Interviewer: A tyrosine on one of the target's helices sits amid the binding site, with lysines and an arginine nearby. The target is an ArsR family transcriptional regulator from Euryarchaeota, and the binder is a 67-residue minibinder.

The target sequence is: MVQSIEELAKICEALSNPVRIKILKLLCQKEWYVYELAKELEISRQLLYLHLKKLENAGLVESELRLEPDDPRAKKYYRARQFRLVIDNDVIVNLEG

The starting binder is: NPEDARDLLEYFADVVASLSKVVPKGSKRARELAEYAKQIAEMKKNGASFDEIAAVMNEFERLFEVQ

This is the structural model for those sequences.
């Protein structure tokens, strides 16, 4: 449950961009590593990093850097966290901050 | 913009730190990661632009084959 004005503001910022909503949609389907996700979205990796940072800061996604024993290529994987958001007047009136 | 530059640099620092945890201590790669950590600190201190940070990140990702 969202507990503070600051927490809600981060979530709203993360969800305010259609590209970030599409990223979440893709991450709900499977884990993606950054290179393949940037390719799927047809955006630069640097721009994707900014989007993923906003989503991660809001607690909506998480990441893991993986290095396989026989593959020198490190892959940074992202996945959607499980979340359920309900925002109404009762939630808002009771937020901390 | 400055906010995007700060955010990109923070992401870069996180990747370098994460890789440092999984490479063998004392290896050539460990020493190279330490040099990038120093460069990141300098870019933060000097207020490097988004494009300057992105250029260093592209070099880093090519050398370390980060995907």

How do the two meet?

Designer: That tyrosine is the target's Tyr49, and the binder surrounds it with Leu8 and Tyr11 from its first helix and Met57 and Glu61 from its third. The first helix also runs past the target's Lys53 and on to Leu65, on a strand, while the binder's tail makes backbone hydrogen bonds with the target's Val34, Tyr35 and Ala74. All structures and outcomes here are computed predictions, plausible but not confirmed by measurement.

Interviewer: With the starting design as the running best, what does E65A do?

Designer: It performs about the same in silico. Glu65, in the binder's tail, rests against the target's Arg73 and shares a backbone hydrogen bond with Ala74. Alanine keeps both contacts, which suggests that the acidic group adds little. The change is not kept.

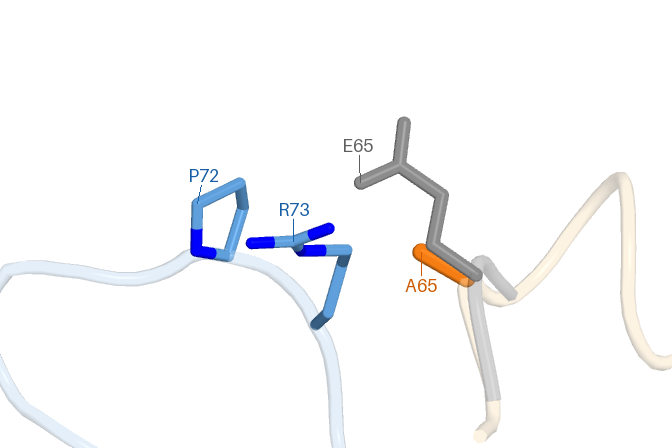
E65A is shown near the target's Pro72 and Arg73, with the old side chain in gray, the new one in orange and target residues in blue. Only one of the repeated predictions is pictured each time, with dashes for its possible hydrogen bonds; a bond that most other predictions lack is treated as absent in the text.

Interviewer: What about S18T, in the first helix?

Designer: Predicted stability is essentially unchanged. Serine and threonine both lie against the target's Leu65, and the extra methyl group finds no new partner. Ser18 stays.

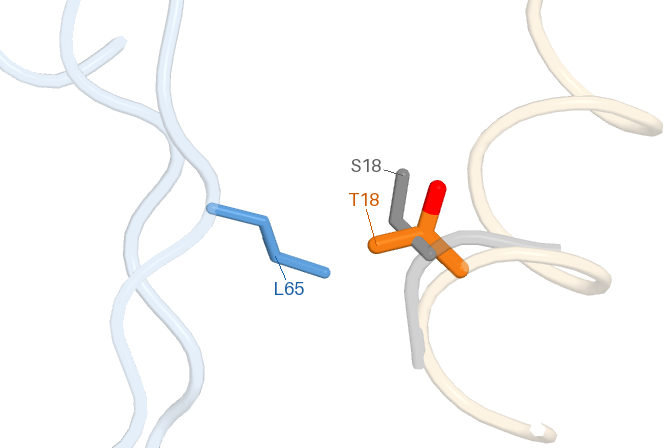
S18T is shown beside the target's Leu65.

Interviewer: How does E61R fare in the third helix?

Designer: It is predicted to destabilize the complex. The binder's Glu61 forms a salt bridge with the target's Arg45 and a hydrogen bond with Tyr49. The mutant cannot be placed reliably on the target, so its contacts are unknown, but a bulky positive side chain is plausibly unwelcome beside Arg45. The change is dropped.

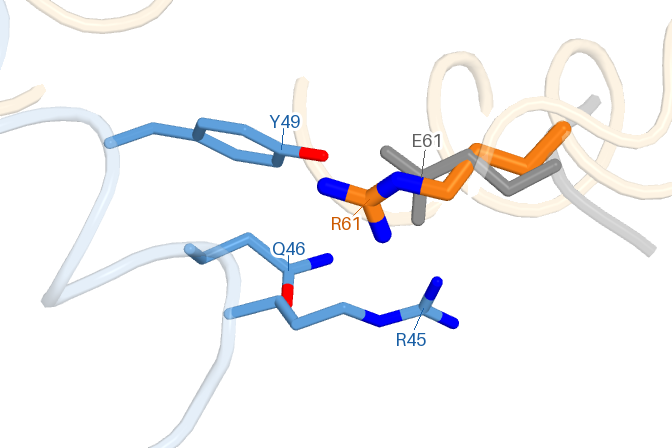
E61R is shown with the target's Arg45, Gln46 and Tyr49.

Interviewer: And a lysine at position 18, S18K?

Designer: This mutant is roughly level with the running best in silico. Lysine gives up serine's contact with the target's Leu65 and finds no lasting partner. Elsewhere, the binder's Asp7 and Leu8 shift onto the target's Leu50, and its Glu10 loses a salt bridge to the target's Lys53. The starting design remains the running best.

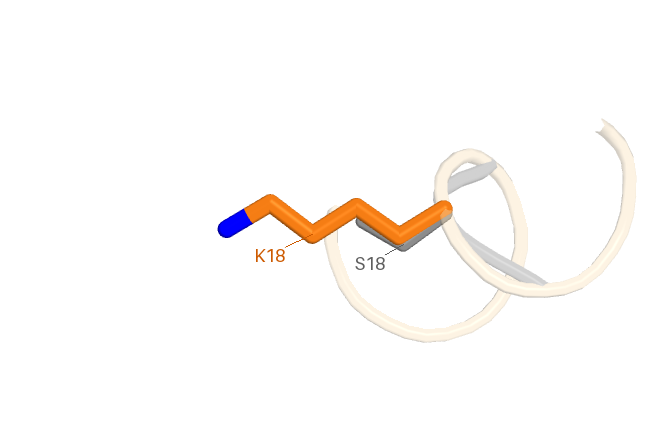
S18K is shown with the old binder laid onto the new pose and no target residue close enough to draw.

Interviewer: What happens with E61G?

Designer: It underperforms in silico and is set aside. Glycine has no side chain to offer the target's Arg45 or Tyr49, and it tends to loosen helices. Either could matter, though the mutant's position on the target is too uncertain to tell.

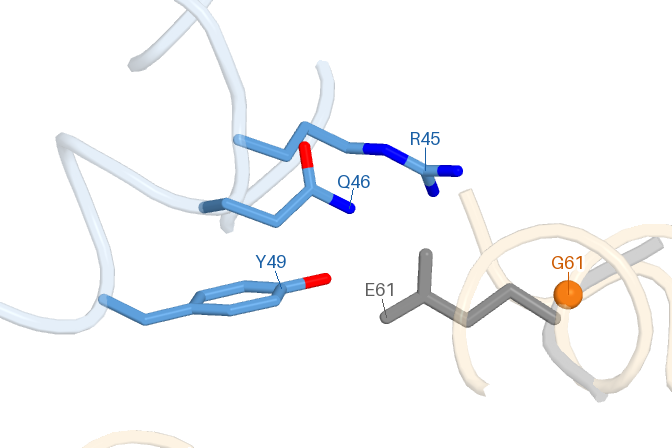
E61G is laid onto the earlier design's pose, with the target's Arg45, Gln46 and Tyr49.

Interviewer: Farther along the first helix, what does V22L do?

Designer: It is predicted to stabilize the complex greatly. The binder's Val22 only grazes the target's Leu67, whereas leucine, longer by a carbon, nestles against both Leu65 and Leu67. Covering that hydrophobic pair probably explains much of the gain. The charged contacts rearrange too: the binder's Glu3 and Asp7 pair with the target's Lys54, and its Asp14 replaces Glu10 in the salt bridge to the target's Lys53. This mutant becomes the running best.

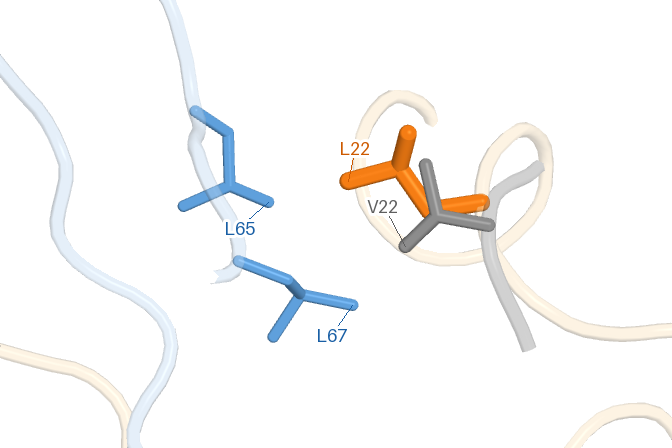
V22L is shown with the target's Leu65 and Leu67.

Interviewer: On that background, how does V66P in the tail compare?

Designer: The two are about even in silico. The binder's Val66 has a backbone hydrogen bond to the target's Arg45. Proline has one to Tyr33 instead, and leans on the target's Arg73 and Lys75. Meanwhile the salt bridges to the target's Lys54 disappear and the binder's Glu10 pairs with Lys53 again. It looks like an even trade, and Val66 stays.

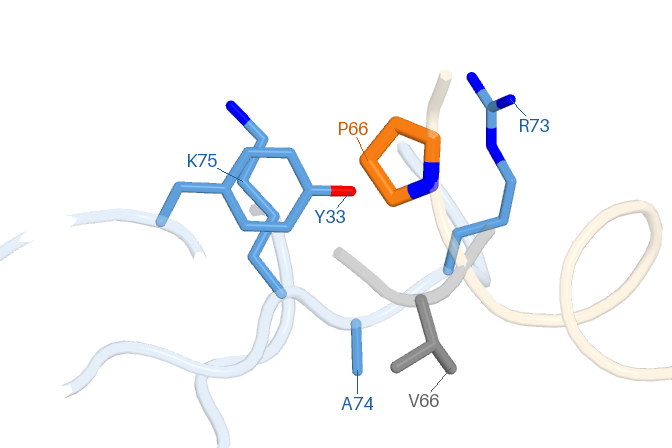
V66P is shown with the target's Tyr33, Arg73, Ala74 and Lys75, the old binder laid onto the new pose.

Interviewer: What about P2N, at the other end of the chain?

Designer: It makes no appreciable difference to the prediction. At the start of the first helix, neither residue holds a contact with the target, and the change is not carried forward.

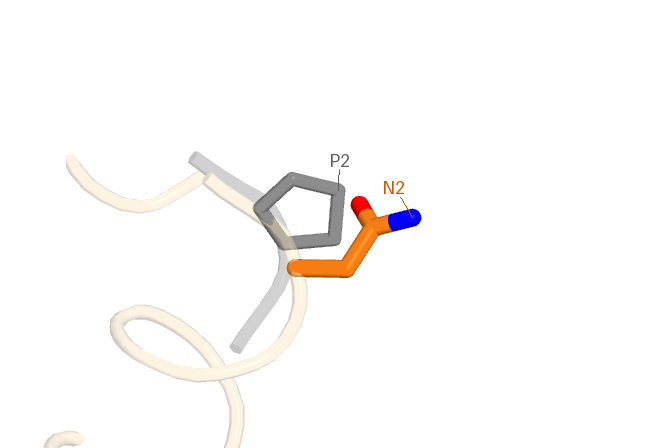
P2N is shown with no target residue close enough to draw.

Interviewer: How does E10I do, in the same helix?

Designer: It underperforms by a wide margin in silico, so Glu10 stays. Both side chains only brush the target's Lys53. The salt bridges to the target's Lys54 are lost, but V66P loses them without penalty, so the contacts do not explain the size of the drop. Perhaps a hydrophobic side chain is poorly suited to a spot beside these lysines.

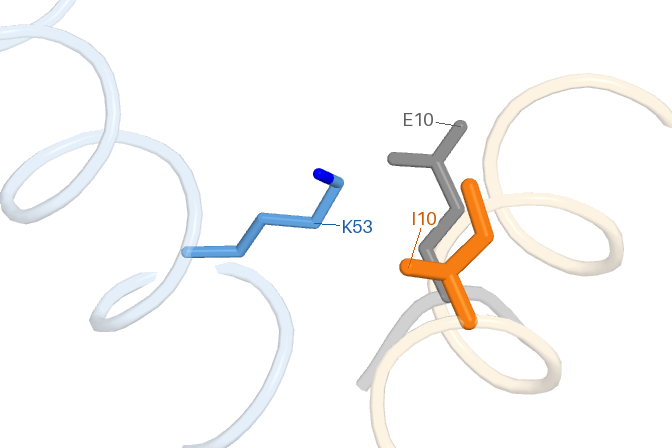
E10I is shown near the target's Lys53.

Interviewer: And Q67R, at the tip of the tail?

Designer: That change is predicted to destabilize the complex. The binder's Gln67 lies against the target's Tyr33, Tyr35 and Arg73, with backbone hydrogen bonds to Val34, Tyr35 and Ala74. Arginine keeps the packing but only the bond to Ala74, and it brings a positive charge close to Arg73. Repulsion may be unsettling the tail. Glutamine is retained.

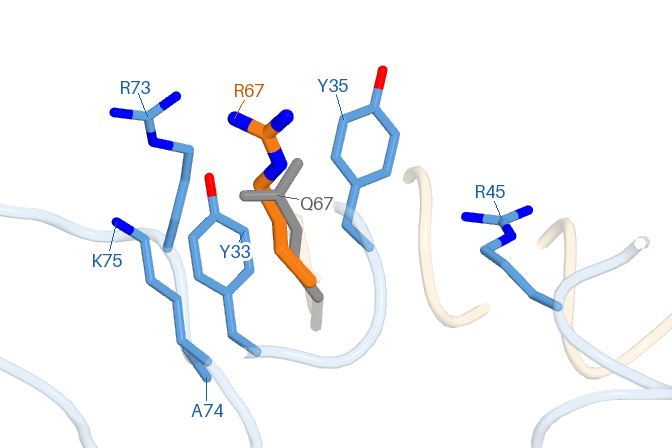
Q67R is shown with the target's Tyr33, Tyr35, Arg45, Arg73, Ala74 and Lys75.

Interviewer: What comes of L19I, in the first helix?

Designer: It is predicted to destabilize the complex severely. The binder's Leu19 sits against the target's Leu65, and with isoleucine no dependable arrangement of the complex emerges. The two side chains are equal in size, so shape is the likely cause: isoleucine branches next to the backbone and may not fit the same space. Leu19 stays.

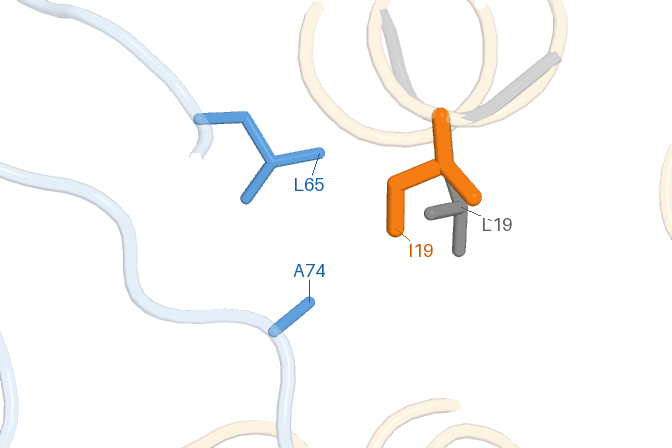
L19I is laid onto the earlier design's pose, with the target's Leu65 and Ala74.

Interviewer: And the same swap a turn along, L22I?

Designer: In silico, it heavily underperforms the running best. Isoleucine still touches the target's Leu67 but loses Leu65, which valine also fails to reach. Some salt bridges shift as well, but the simplest reading is that leucine, branching farther from the backbone, is the only one of the three that spans both target leucines. Leu22 is kept.

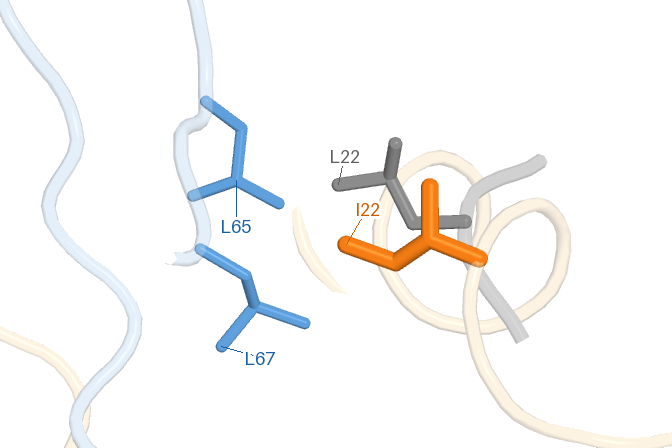
L22I is shown with the target's Leu65 and Leu67.

Interviewer: What does Y11F do?

Designer: The mutant underperforms in silico and is not kept. Either ring on the first helix lies against the target's Tyr49 and Lys76, so the contacts give no clear cause. The hydroxyl may suit these partly polar surroundings, but that is an inference.

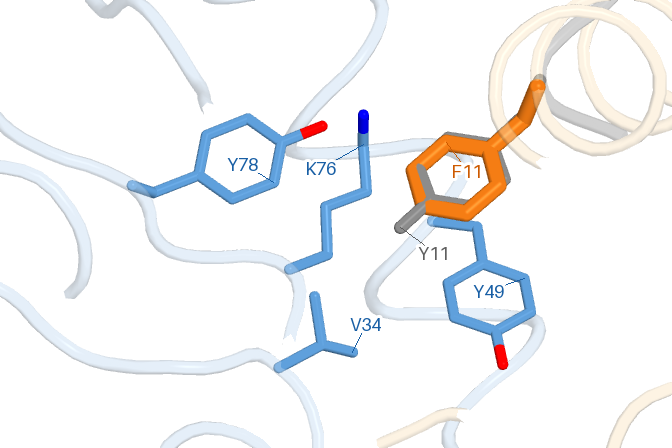
Y11F is shown with the target's Val34, Tyr49, Lys76 and Tyr78.

Interviewer: How about adding an acid to that helix with A17D?

Designer: The complex is predicted to be about as stable as before. Neither alanine nor aspartate consistently meets the target, so the added charge seems to have no partner. Ala17 remains.

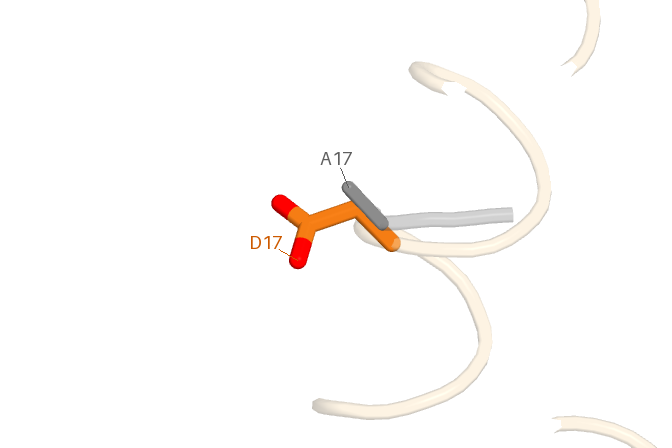
A17D is shown with no target residue near enough to draw.

Interviewer: And an acid next door, S18E?

Designer: This one outperforms the running best in silico. Glutamate keeps serine's contact with the target's Leu65 and adds a salt bridge to Lys76, and the binder's Val15 now settles against that lysine too. Since threonine and lysine bring no gain here, a negative charge that reaches Lys76 is the likely benefit. The running best now carries V22L and S18E.

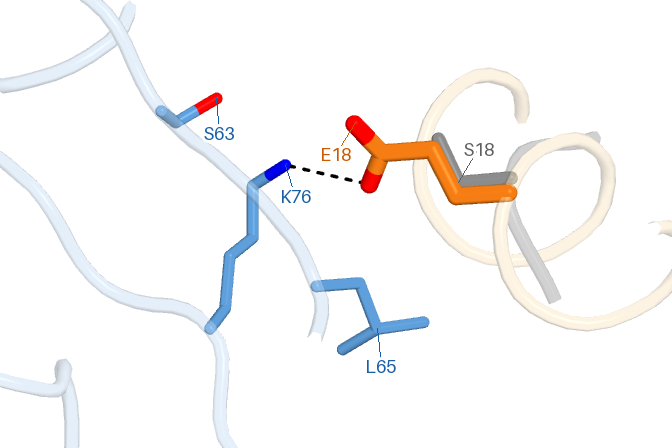
S18E is shown with the target's Ser63, Leu65 and Lys76.

Interviewer: Back in the third helix, what does M57V do?

Designer: It is predicted to destabilize the complex. The binder's Met57 presses against the target's Tyr49, which the shorter valine hardly reaches. A regained salt bridge between the binder's Glu10 and the target's Lys53 apparently does not compensate, and the change is dropped.

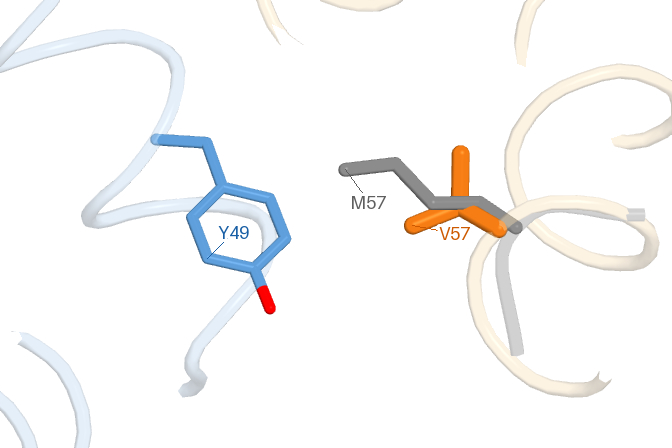
M57V is shown beside the target's Tyr49.

Interviewer: How does Q67M fare?

Designer: It underperforms in silico. Like glutamine, methionine contacts the target's Tyr33, Tyr35 and Arg73 and keeps the backbone bond to Ala74. In this comparison it even adds one to Tyr35, so the contacts leave the result unexplained. Taken with Q67R, it suggests that a neutral polar side chain suits the chain's end. Gln67 stays.

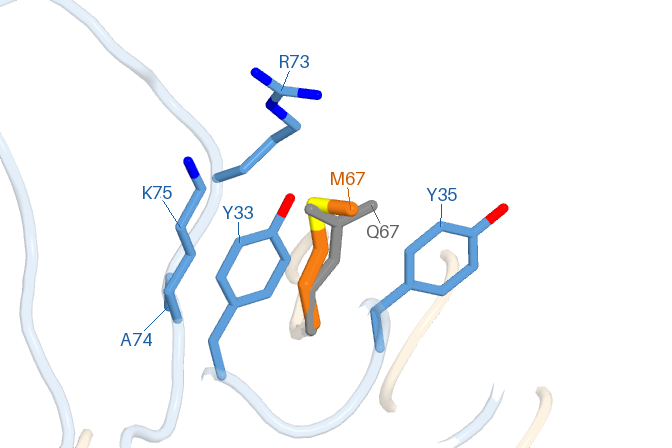
Q67M is shown with the target's Tyr33, Tyr35, Arg73, Ala74 and Lys75.

Interviewer: What about M57L?

Designer: Leucine is predicted to stabilize the complex, and it joins the running best. It meets the target's Tyr49 just as methionine does, so no new contact accounts for the gain. It may combine the reach that valine lacks with less flexibility than methionine, and it sits comfortably in a helix.

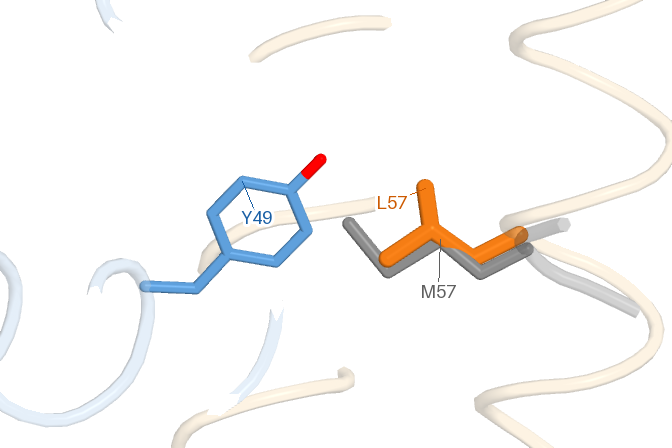
M57L is shown beside the target's Tyr49.

Interviewer: And E61M, a turn away?

Designer: It roughly ties with the running best in silico. Methionine loses the salt bridge to the target's Arg45 and the hydrogen bond to Tyr49, but like glutamate it lies against that tyrosine. So in this background the charge appears dispensable. Alongside the arginine and glycine mutants, this suggests that the position needs a side chain that covers Tyr49 without repelling Arg45. Glu61 is retained.

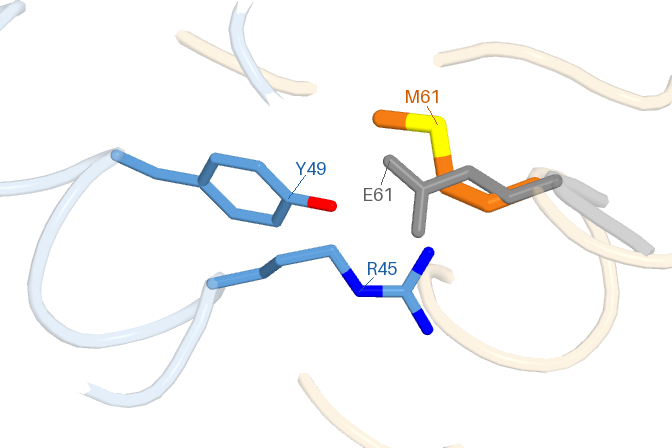
E61M is shown with the target's Arg45 and Tyr49.

Interviewer: Which design comes out best overall?

Designer: The one carrying V22L, S18E and M57L. It far outperforms the start in silico, and its interface is predicted with confidence.

Its sequence is: NPEDARDLLEYFADVVAELSKLVPKGSKRARELAEYAKQIAEMKKNGASFDEIAAVLNEFERLFEVQ

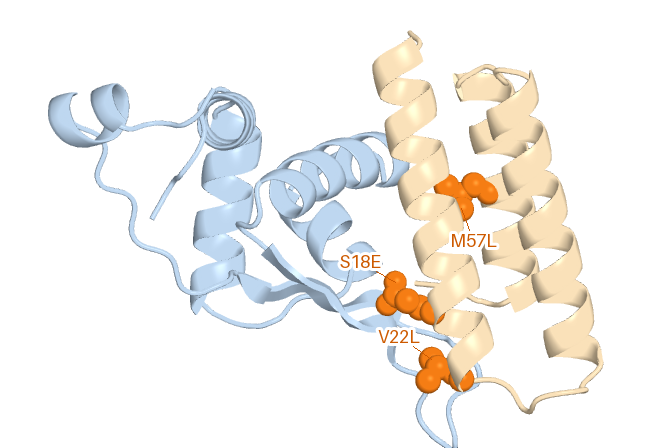
The whole final complex is shown with the target in pale blue, the binder in pale orange and the side chains that differ from the start as orange spheres.

Interviewer: So what does this target want from a binder?

Designer: The predictions favor closely fitted packing in two places. For the target's Leu65 and Leu67, they favor leucines at binder positions 19 and 22. Around the target's Tyr49, they favor tyrosine at binder position 11, leucine at 57, and glutamate or methionine at 61.

They also favor acids facing the target's lysines: glutamate at binder position 18 for Lys76, and glutamate at 10 near Lys53. The binder's Glu3, Asp7 and Asp14 add modelled salt bridges, though no mutant tests them directly. The tail attaches through backbone hydrogen bonds and packing, with glutamine preferred at 67, while binder positions 2, 17, 65 and 66 tolerate the changes tried.

The predictions argue against side chains that branch next to the backbone at binder positions 19, 22 and 57, and against arginine at 61 or 67, close to the target's own arginines. They also disfavor glycine at 61 and trading polar groups for hydrophobic ones at 10, 11 and 67.